User: How can a nanobody cover a site where aromatic and aliphatic side chains lie among charged ones? The target is the gamma subunit of the oxygenase component of a bacterial alkene monooxygenase.

Target: MSLFPIVGRFVGDFVPHLVAVDTSDTIDQIAEKVAVHTVGRRLPPDPTATGYEVLLDGETLDGGATLEAIMTKREMLPLQWFDVRFKK

Starting nanobody: ELQLVESGGGLVQAGGSLTVSCAASGDIFSIRTMGWSRQAPGKERELVAEISRGGNIIYADTVKGRFTISRDNAKNTLYLQMNSLKPEDTAMYYCAALTQRGFTVGSHWGQGTQVTVSG

This is the structural model for those sequences.
């Protein structure tokens, strides 16, 4: 369990956020930590969405995977950019 | 520093087509995502389309199938081709870019170009 800083950006919101996450967080948990800054603020909730989708450099990540599992498979530096969007 | 300048707006009849452009200059290598948002009178600004550095494209549901976003890297110019235009597409269209250089992140906006769809 370790704190890790990311840049989190919700698709449609042109305001990126510095977000502290935990390496034990699942991708779905990271999505919630990013979405809280945008959904219900600059963007409304989407009642048709079934959750969130997280993209790393354009690639959709497994929502159940932990951040640390992703980090074992690819180099990841602090302030890694994560895009989050509504899953439909 | 990054600058964004939109052009190509104008008056067009419903059912018509129009392309708007956004020229980027300055710190263009820091750009991670570019996109188009629009704001109609009395409404909040909304996403129209965006394209990431890796080429991933997203459209708002209201424009899917009618609008095409593209980027010419040689000219550092973002385009939005708008087809089958409707009166509800009338808005000020803004170019936006999100940037990251090391630990510095930013949001940049152009001044906008007006698109008016009559009929």
């Amino acid at each position: 369990m370790s704190l890790f800083p990311i840049v989190g950006r919700f698709v449609g919101d042109f305001v990126p956020h510095l977000v502290a996450v935990d390496t034990s967080d699942t991708i779905d948990q990271i999505a919630e930590k990013v979405a809280v800054h945008t959904v219900g603020r600059r963007l409304p909730p989407d009642p048709t969405a079934t959750g969130y989708e997280v993209l790393l450099d354009g690639e959709t990540l497994d929502g159940g995977a932990t951040l640390e599992a992703i980090m074992t498979k690819r180099e990841m530096l602090p302030l890694q950019w994560f895009d989050v969007r509504f899953k439909k | 520093e990054l600058q964004l300048v939109e052009s190509g707006g104008g008056l067009v009849q419903a059912g018509g087509s129009l392309t708007v452009s956004c020229a980027a200059s300055g710190d263009i290598f820091s750009i991670r995502t570019m996109g188009w948002s629009r704001q109609a009178p009395g409404k909040e600004r909304e996403l129209v389309a965006e394209i990431s550095r890796g080429g991933n494209i997203i459209y708002a549901d209201t424009v899917k199938g009618r609008f095409t976003i593209s980027r010419d890297n040689a000219k550092n110019t973002l385009y939005l081709q708008m087809n089958s235009l409707k009166p509800e597409d009338t808005a000020m269209y803004y170019c936006a870019a999100l940037t990251q250089r090391g630990f510095t992140v930013g949001s940049h906006w152009g001044q906008g170009t007006q698109v008016t769809v009559s009929g």

Reply: It has to bury the nonpolar surface while leaving the charges with partners or water. Every gain, loss or tie in binding here is computed rather than measured, as are the structures. Numbering is sequential along each chain, and each trial alters the parent sequence, the best binder so far.

User: Does tyrosine in place of Arg32, in CDR1, leave binding unchanged?

Reply: No, predicted binding falls sharply. Arginine forms a salt bridge with target Asp57 and rests against target Trp81. The variant has no reliable pose, so a poor fit for the rigid ring is only a guess.

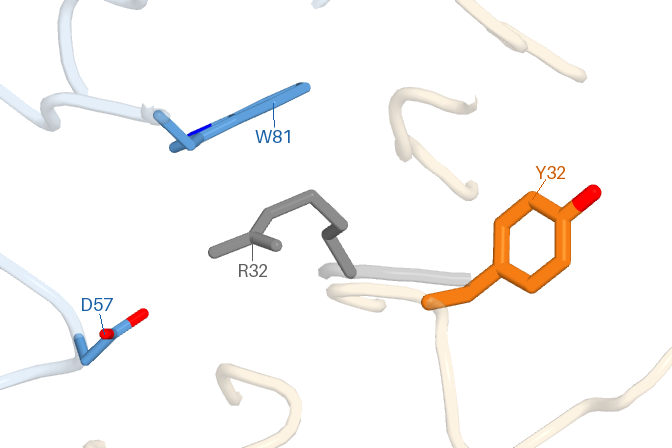
Tyrosine (orange) in place of Arg32 (gray), overlaid on the parent pose, with target Asp57 and Trp81 (blue). Throughout, dashed lines are the polar contacts of just the one model drawn; the description keeps to bonds found in a majority of the models.

User: Does threonine in place of Met34, in CDR1, make a weaker or stronger partner?

Reply: Neither, by prediction. Both side chains lack any lasting contact with the target, and methionine stays.

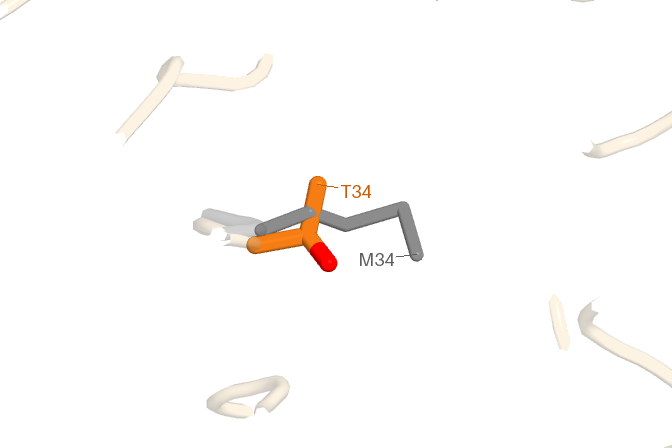
Threonine in place of Met34, with no target residue close enough to show.

User: How does phenylalanine in place of Gly35, in CDR1, rank against the parent sequence?

Reply: Below it in predicted binding. Glycine grazes target Phe14, whereas the new ring presses against it. However, binder Ala96 loses that same partner, and binder Glu50 approaches the like charge of target Asp83, suggesting that the bulk disturbs its neighbours.

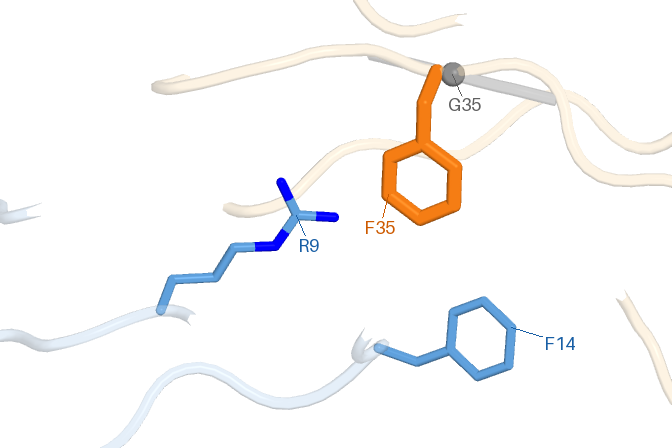
Phenylalanine in place of Gly35, with target Arg9 and Phe14.

User: Is threonine in place of Glu50, in CDR2, worse for binding?

Reply: Yes, it is predicted to be far worse. Glutamate makes a salt bridge with target Arg9 that short, neutral threonine cannot reproduce, and no dependable pose emerges.

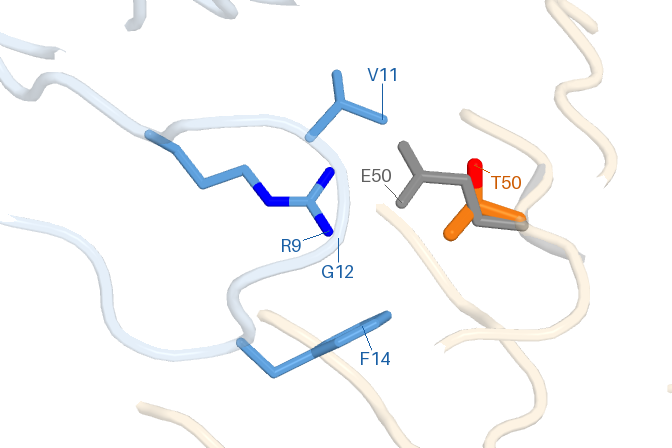
Threonine in place of Glu50, overlaid on the parent pose, with target Arg9, Val11, Gly12 and Phe14.

User: Which way does binding move with glycine in place of Arg32?

Reply: Predicted binding stays flat, so arginine remains. Its contacts with target Asp57 and Trp81 vanish, while binder Gln100 moves its hydrogen bond from the target's Leu79 backbone to Trp81, and binder Leu47 reaches target Phe14. The salt bridge seems dispensable.

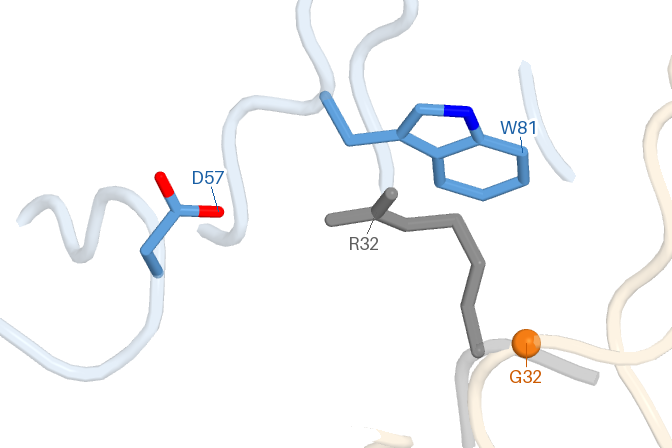
Glycine in place of Arg32, with target Asp57 and Trp81.

User: Does glycine in place of Ser107, in CDR3, leave binding unchanged?

Reply: No, predicted binding rises, and this becomes the parent sequence. Serine's hydrogen bond to the target's Phe14 backbone goes, and glycine only brushes target Phe14 and Pro16. Binder Leu47 now meets Phe14, so removing the side chain may let the surfaces settle together.

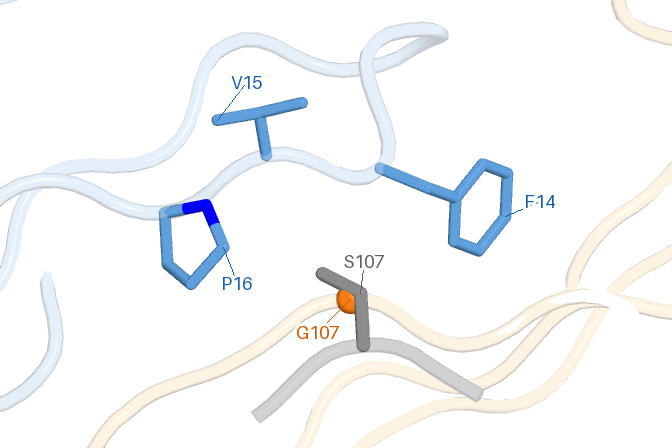
Glycine in place of Ser107, with target Phe14, Val15 and Pro16.

User: Does leucine in place of Val105, in CDR3, make a weaker or stronger partner?

Reply: Much weaker, by prediction. Valine lies against target Val7, Pro16 and Leu18, and leucine keeps these while adding target His17. The contacts do not explain the loss.

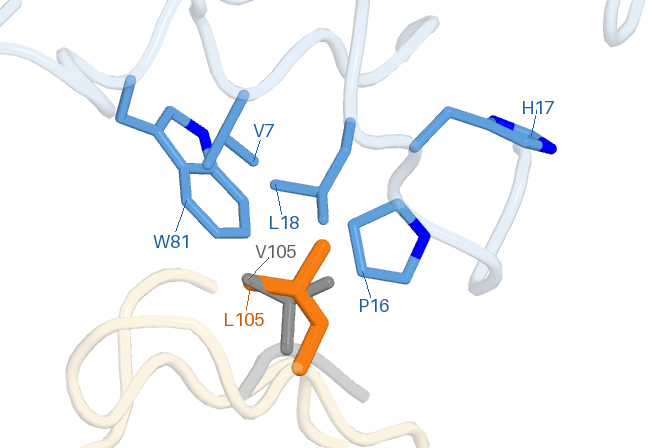
Leucine in place of Val105, with target Val7, Pro16, His17 and Leu18.

User: Where does valine in place of Thr33, in CDR1, rank?

Reply: Below the parent sequence in modelled binding. Glancing contact with target Arg9 and Phe14 becomes firmer, and binder Glu50 gains a hydrogen bond to the target's Gly12 backbone. Even so, a hydroxyl may suit the charged neighbour better than a methyl does.

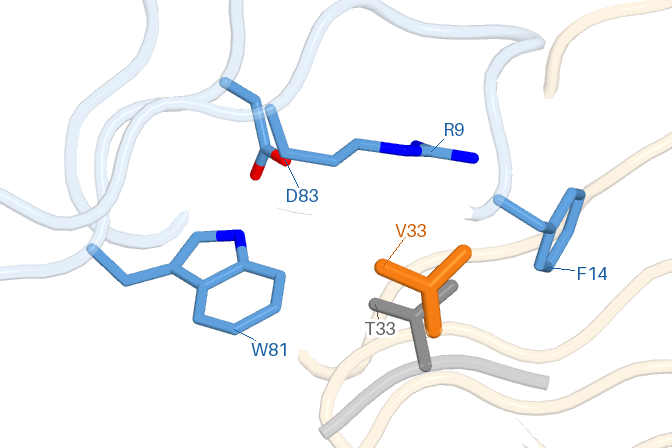
Valine in place of Thr33, with target Arg9, Phe14, Trp81 and Asp83.

User: Is lysine in place of Glu50 worse for binding?

Reply: Yes, far worse in the prediction, with no trustworthy pose. The salt bridge to target Arg9 presumably gives way to repulsion. Together with the threonine trial, this argues for a negative charge here.

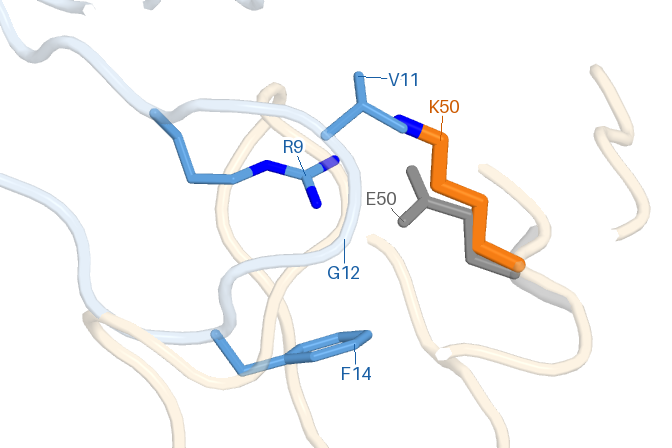
Lysine in place of Glu50, overlaid on the parent pose, with target Arg9, Val11, Gly12 and Phe14.

User: Which way does binding move with tyrosine in place of Arg32, now that the binder carries Gly107?

Reply: Steeply downward again, as computed. Arginine still engages target Asp57 and Trp81 in this parent sequence, and the tyrosine variant again cannot be placed with confidence.

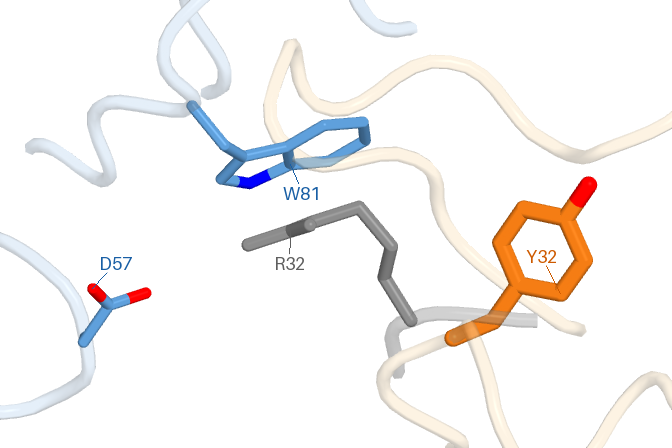
Tyrosine in place of Arg32, overlaid on the parent pose, with target Asp57 and Trp81.

User: Does asparagine in place of Arg32 leave binding unchanged?

Reply: No, predicted binding drops. Asparagine keeps contact with target Trp81 but loses the salt bridge, and binder Gln100 switches partners as it does with Gly32. Since glycine tolerates both changes, they do not explain this result.

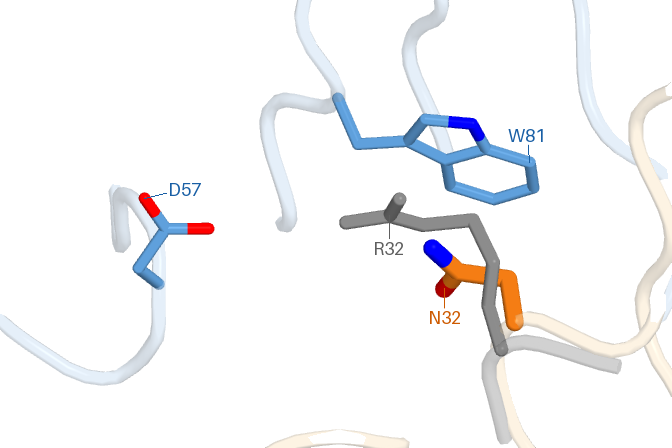
Asparagine in place of Arg32, with target Asp57 and Trp81.

User: Does glycine in place of Leu98, in CDR3, make a weaker or stronger partner?

Reply: A far weaker one is expected. Leucine sits against target Arg9, Phe14, Pro16 and Trp81, and the variant finds no convincing pose. Glycine offers no side chain to this patch and may also loosen the loop.

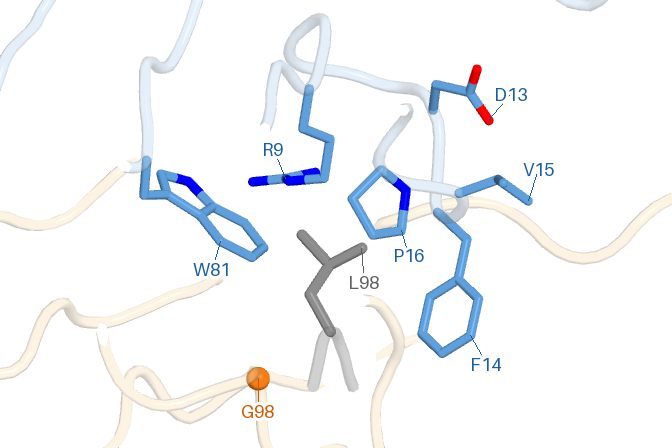
Glycine in place of Leu98, overlaid on the parent pose, with target Arg9, Phe14, Pro16 and Trp81.

User: How does methionine in place of Gly107 rank?

Reply: Far below the parent sequence in predicted binding. Methionine covers target Phe14, Val15 and Pro16, and binder Glu50 and Val105 gain contacts, but binder Asp61 loses its salt bridge to target Lys88. Bulk here may shift the whole nanobody.

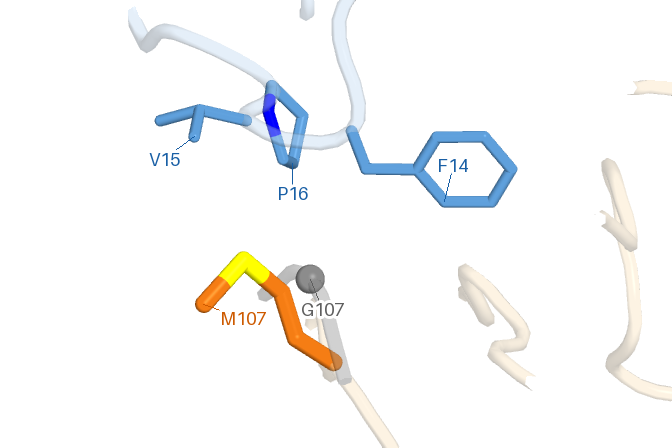
Methionine in place of Gly107, with target Phe14, Val15 and Pro16.

User: Is serine in place of Ala96, in CDR3, worse for binding?

Reply: Yes, it is predicted to be worse. Both residues touch target Phe14, but binder Leu98 loses target Pro16. A hydroxyl is probably costly to bury against the aromatic ring.

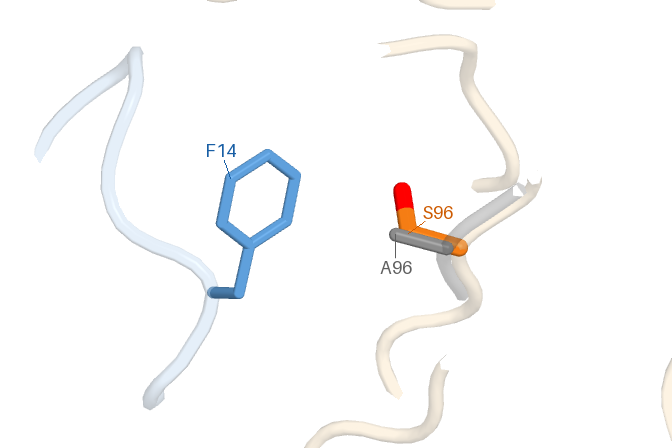
Serine in place of Ala96, with target Phe14.

User: Which way does binding move with tyrosine in place of Gly106, in CDR3?

Reply: Sharply downward in the model. Glycine just skims target Pro16, and the variant's pose is uncertain. The ring may lack room, or the loop may need glycine's backbone freedom.

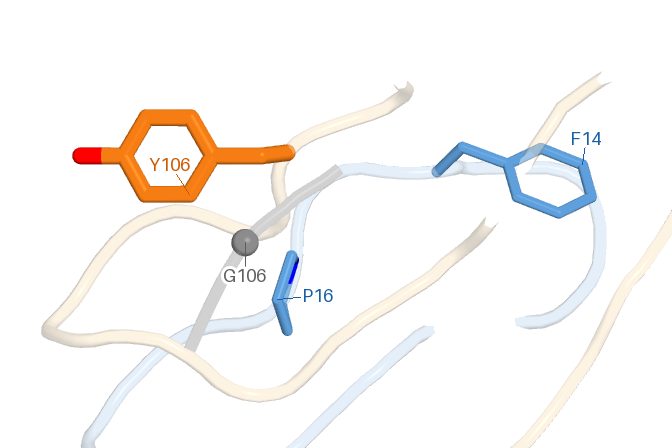
Tyrosine in place of Gly106, overlaid on the parent pose, with target Phe14 and Pro16.

User: Does arginine in place of Ala96 leave binding unchanged?

Reply: No, computed binding falls a long way. Contact with target Phe14 persists, but the substitution brings a positive charge near target Arg9, probably repelling it. Binder Leu98 again loses target Pro16.

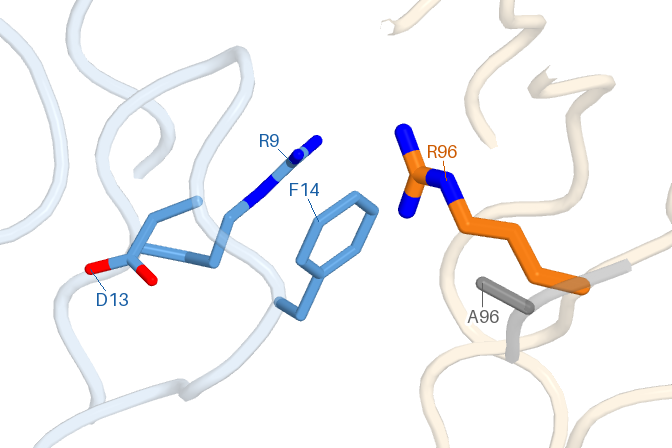
Arginine in place of Ala96, with target Arg9, Asp13 and Phe14.

User: Does alanine in place of Leu98 make a weaker or stronger partner?

Reply: Much stronger, by prediction, and the substitution is kept. Alanine retains target Phe14, Pro16 and Trp81, while binder Thr33 takes over the packing against target Arg9. Binder Glu50 gains contact with target Phe14 and a hydrogen bond to the target's Gly12 backbone, although binder Arg32 loses its salt bridge. A methyl may allow a closer fit than leucine while supplying the packing and stiffness that glycine lacks.

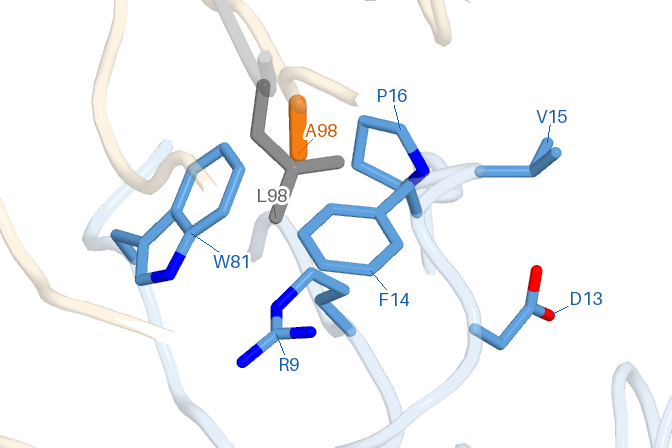
Alanine in place of Leu98, with target Arg9, Phe14, Pro16 and Trp81.

User: Which design is best overall?

Reply: The one with glycine in place of Ser107 and alanine in place of Leu98. Its interface is confidently modelled, and its predicted binding far exceeds that of the starting nanobody.

Final sequence: ELQLVESGGGLVQAGGSLTVSCAASGDIFSIRTMGWSRQAPGKERELVAEISRGGNIIYADTVKGRFTISRDNAKNTLYLQMNSLKPEDTAMYYCAAATQRGFTVGGHWGQGTQVTVSG

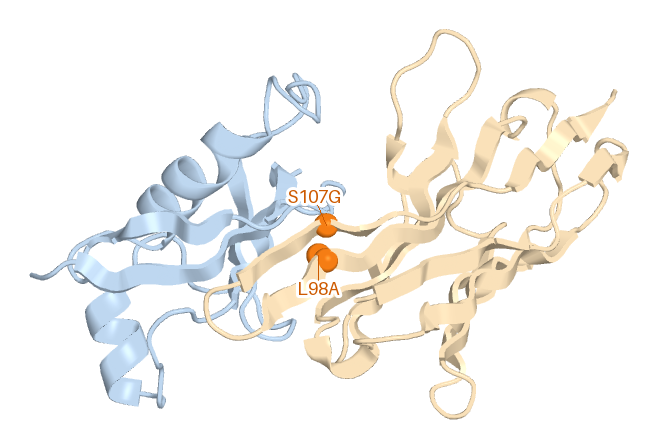
The final complex, with the target pale blue, the binder pale orange and the substituted positions as orange spheres.

User: What does this target want from a binder?

Reply: The predictions favor a close, largely nonpolar fit over target Phe14, Pro16 and Trp81, with binder Glu50 pairing with target Arg9. On the binder, they prefer alanine at 96 and 98, glycine at 35, 106 and 107, valine at 105 and threonine at 33. Binder Leu47, Gln100, Phe103 and Trp109 add surrounding contacts, though no trial varies them.

They disfavor extra bulk at the small positions, a neutral or positive replacement for Glu50, polarity or positive charge at 96, and trimming 98 all the way to glycine. Binder position 32 accepts arginine or glycine, but fares worse with asparagine and far worse with tyrosine. Added contacts alone are a poor guide here, as the modelled interface favors compact side chains around target Phe14.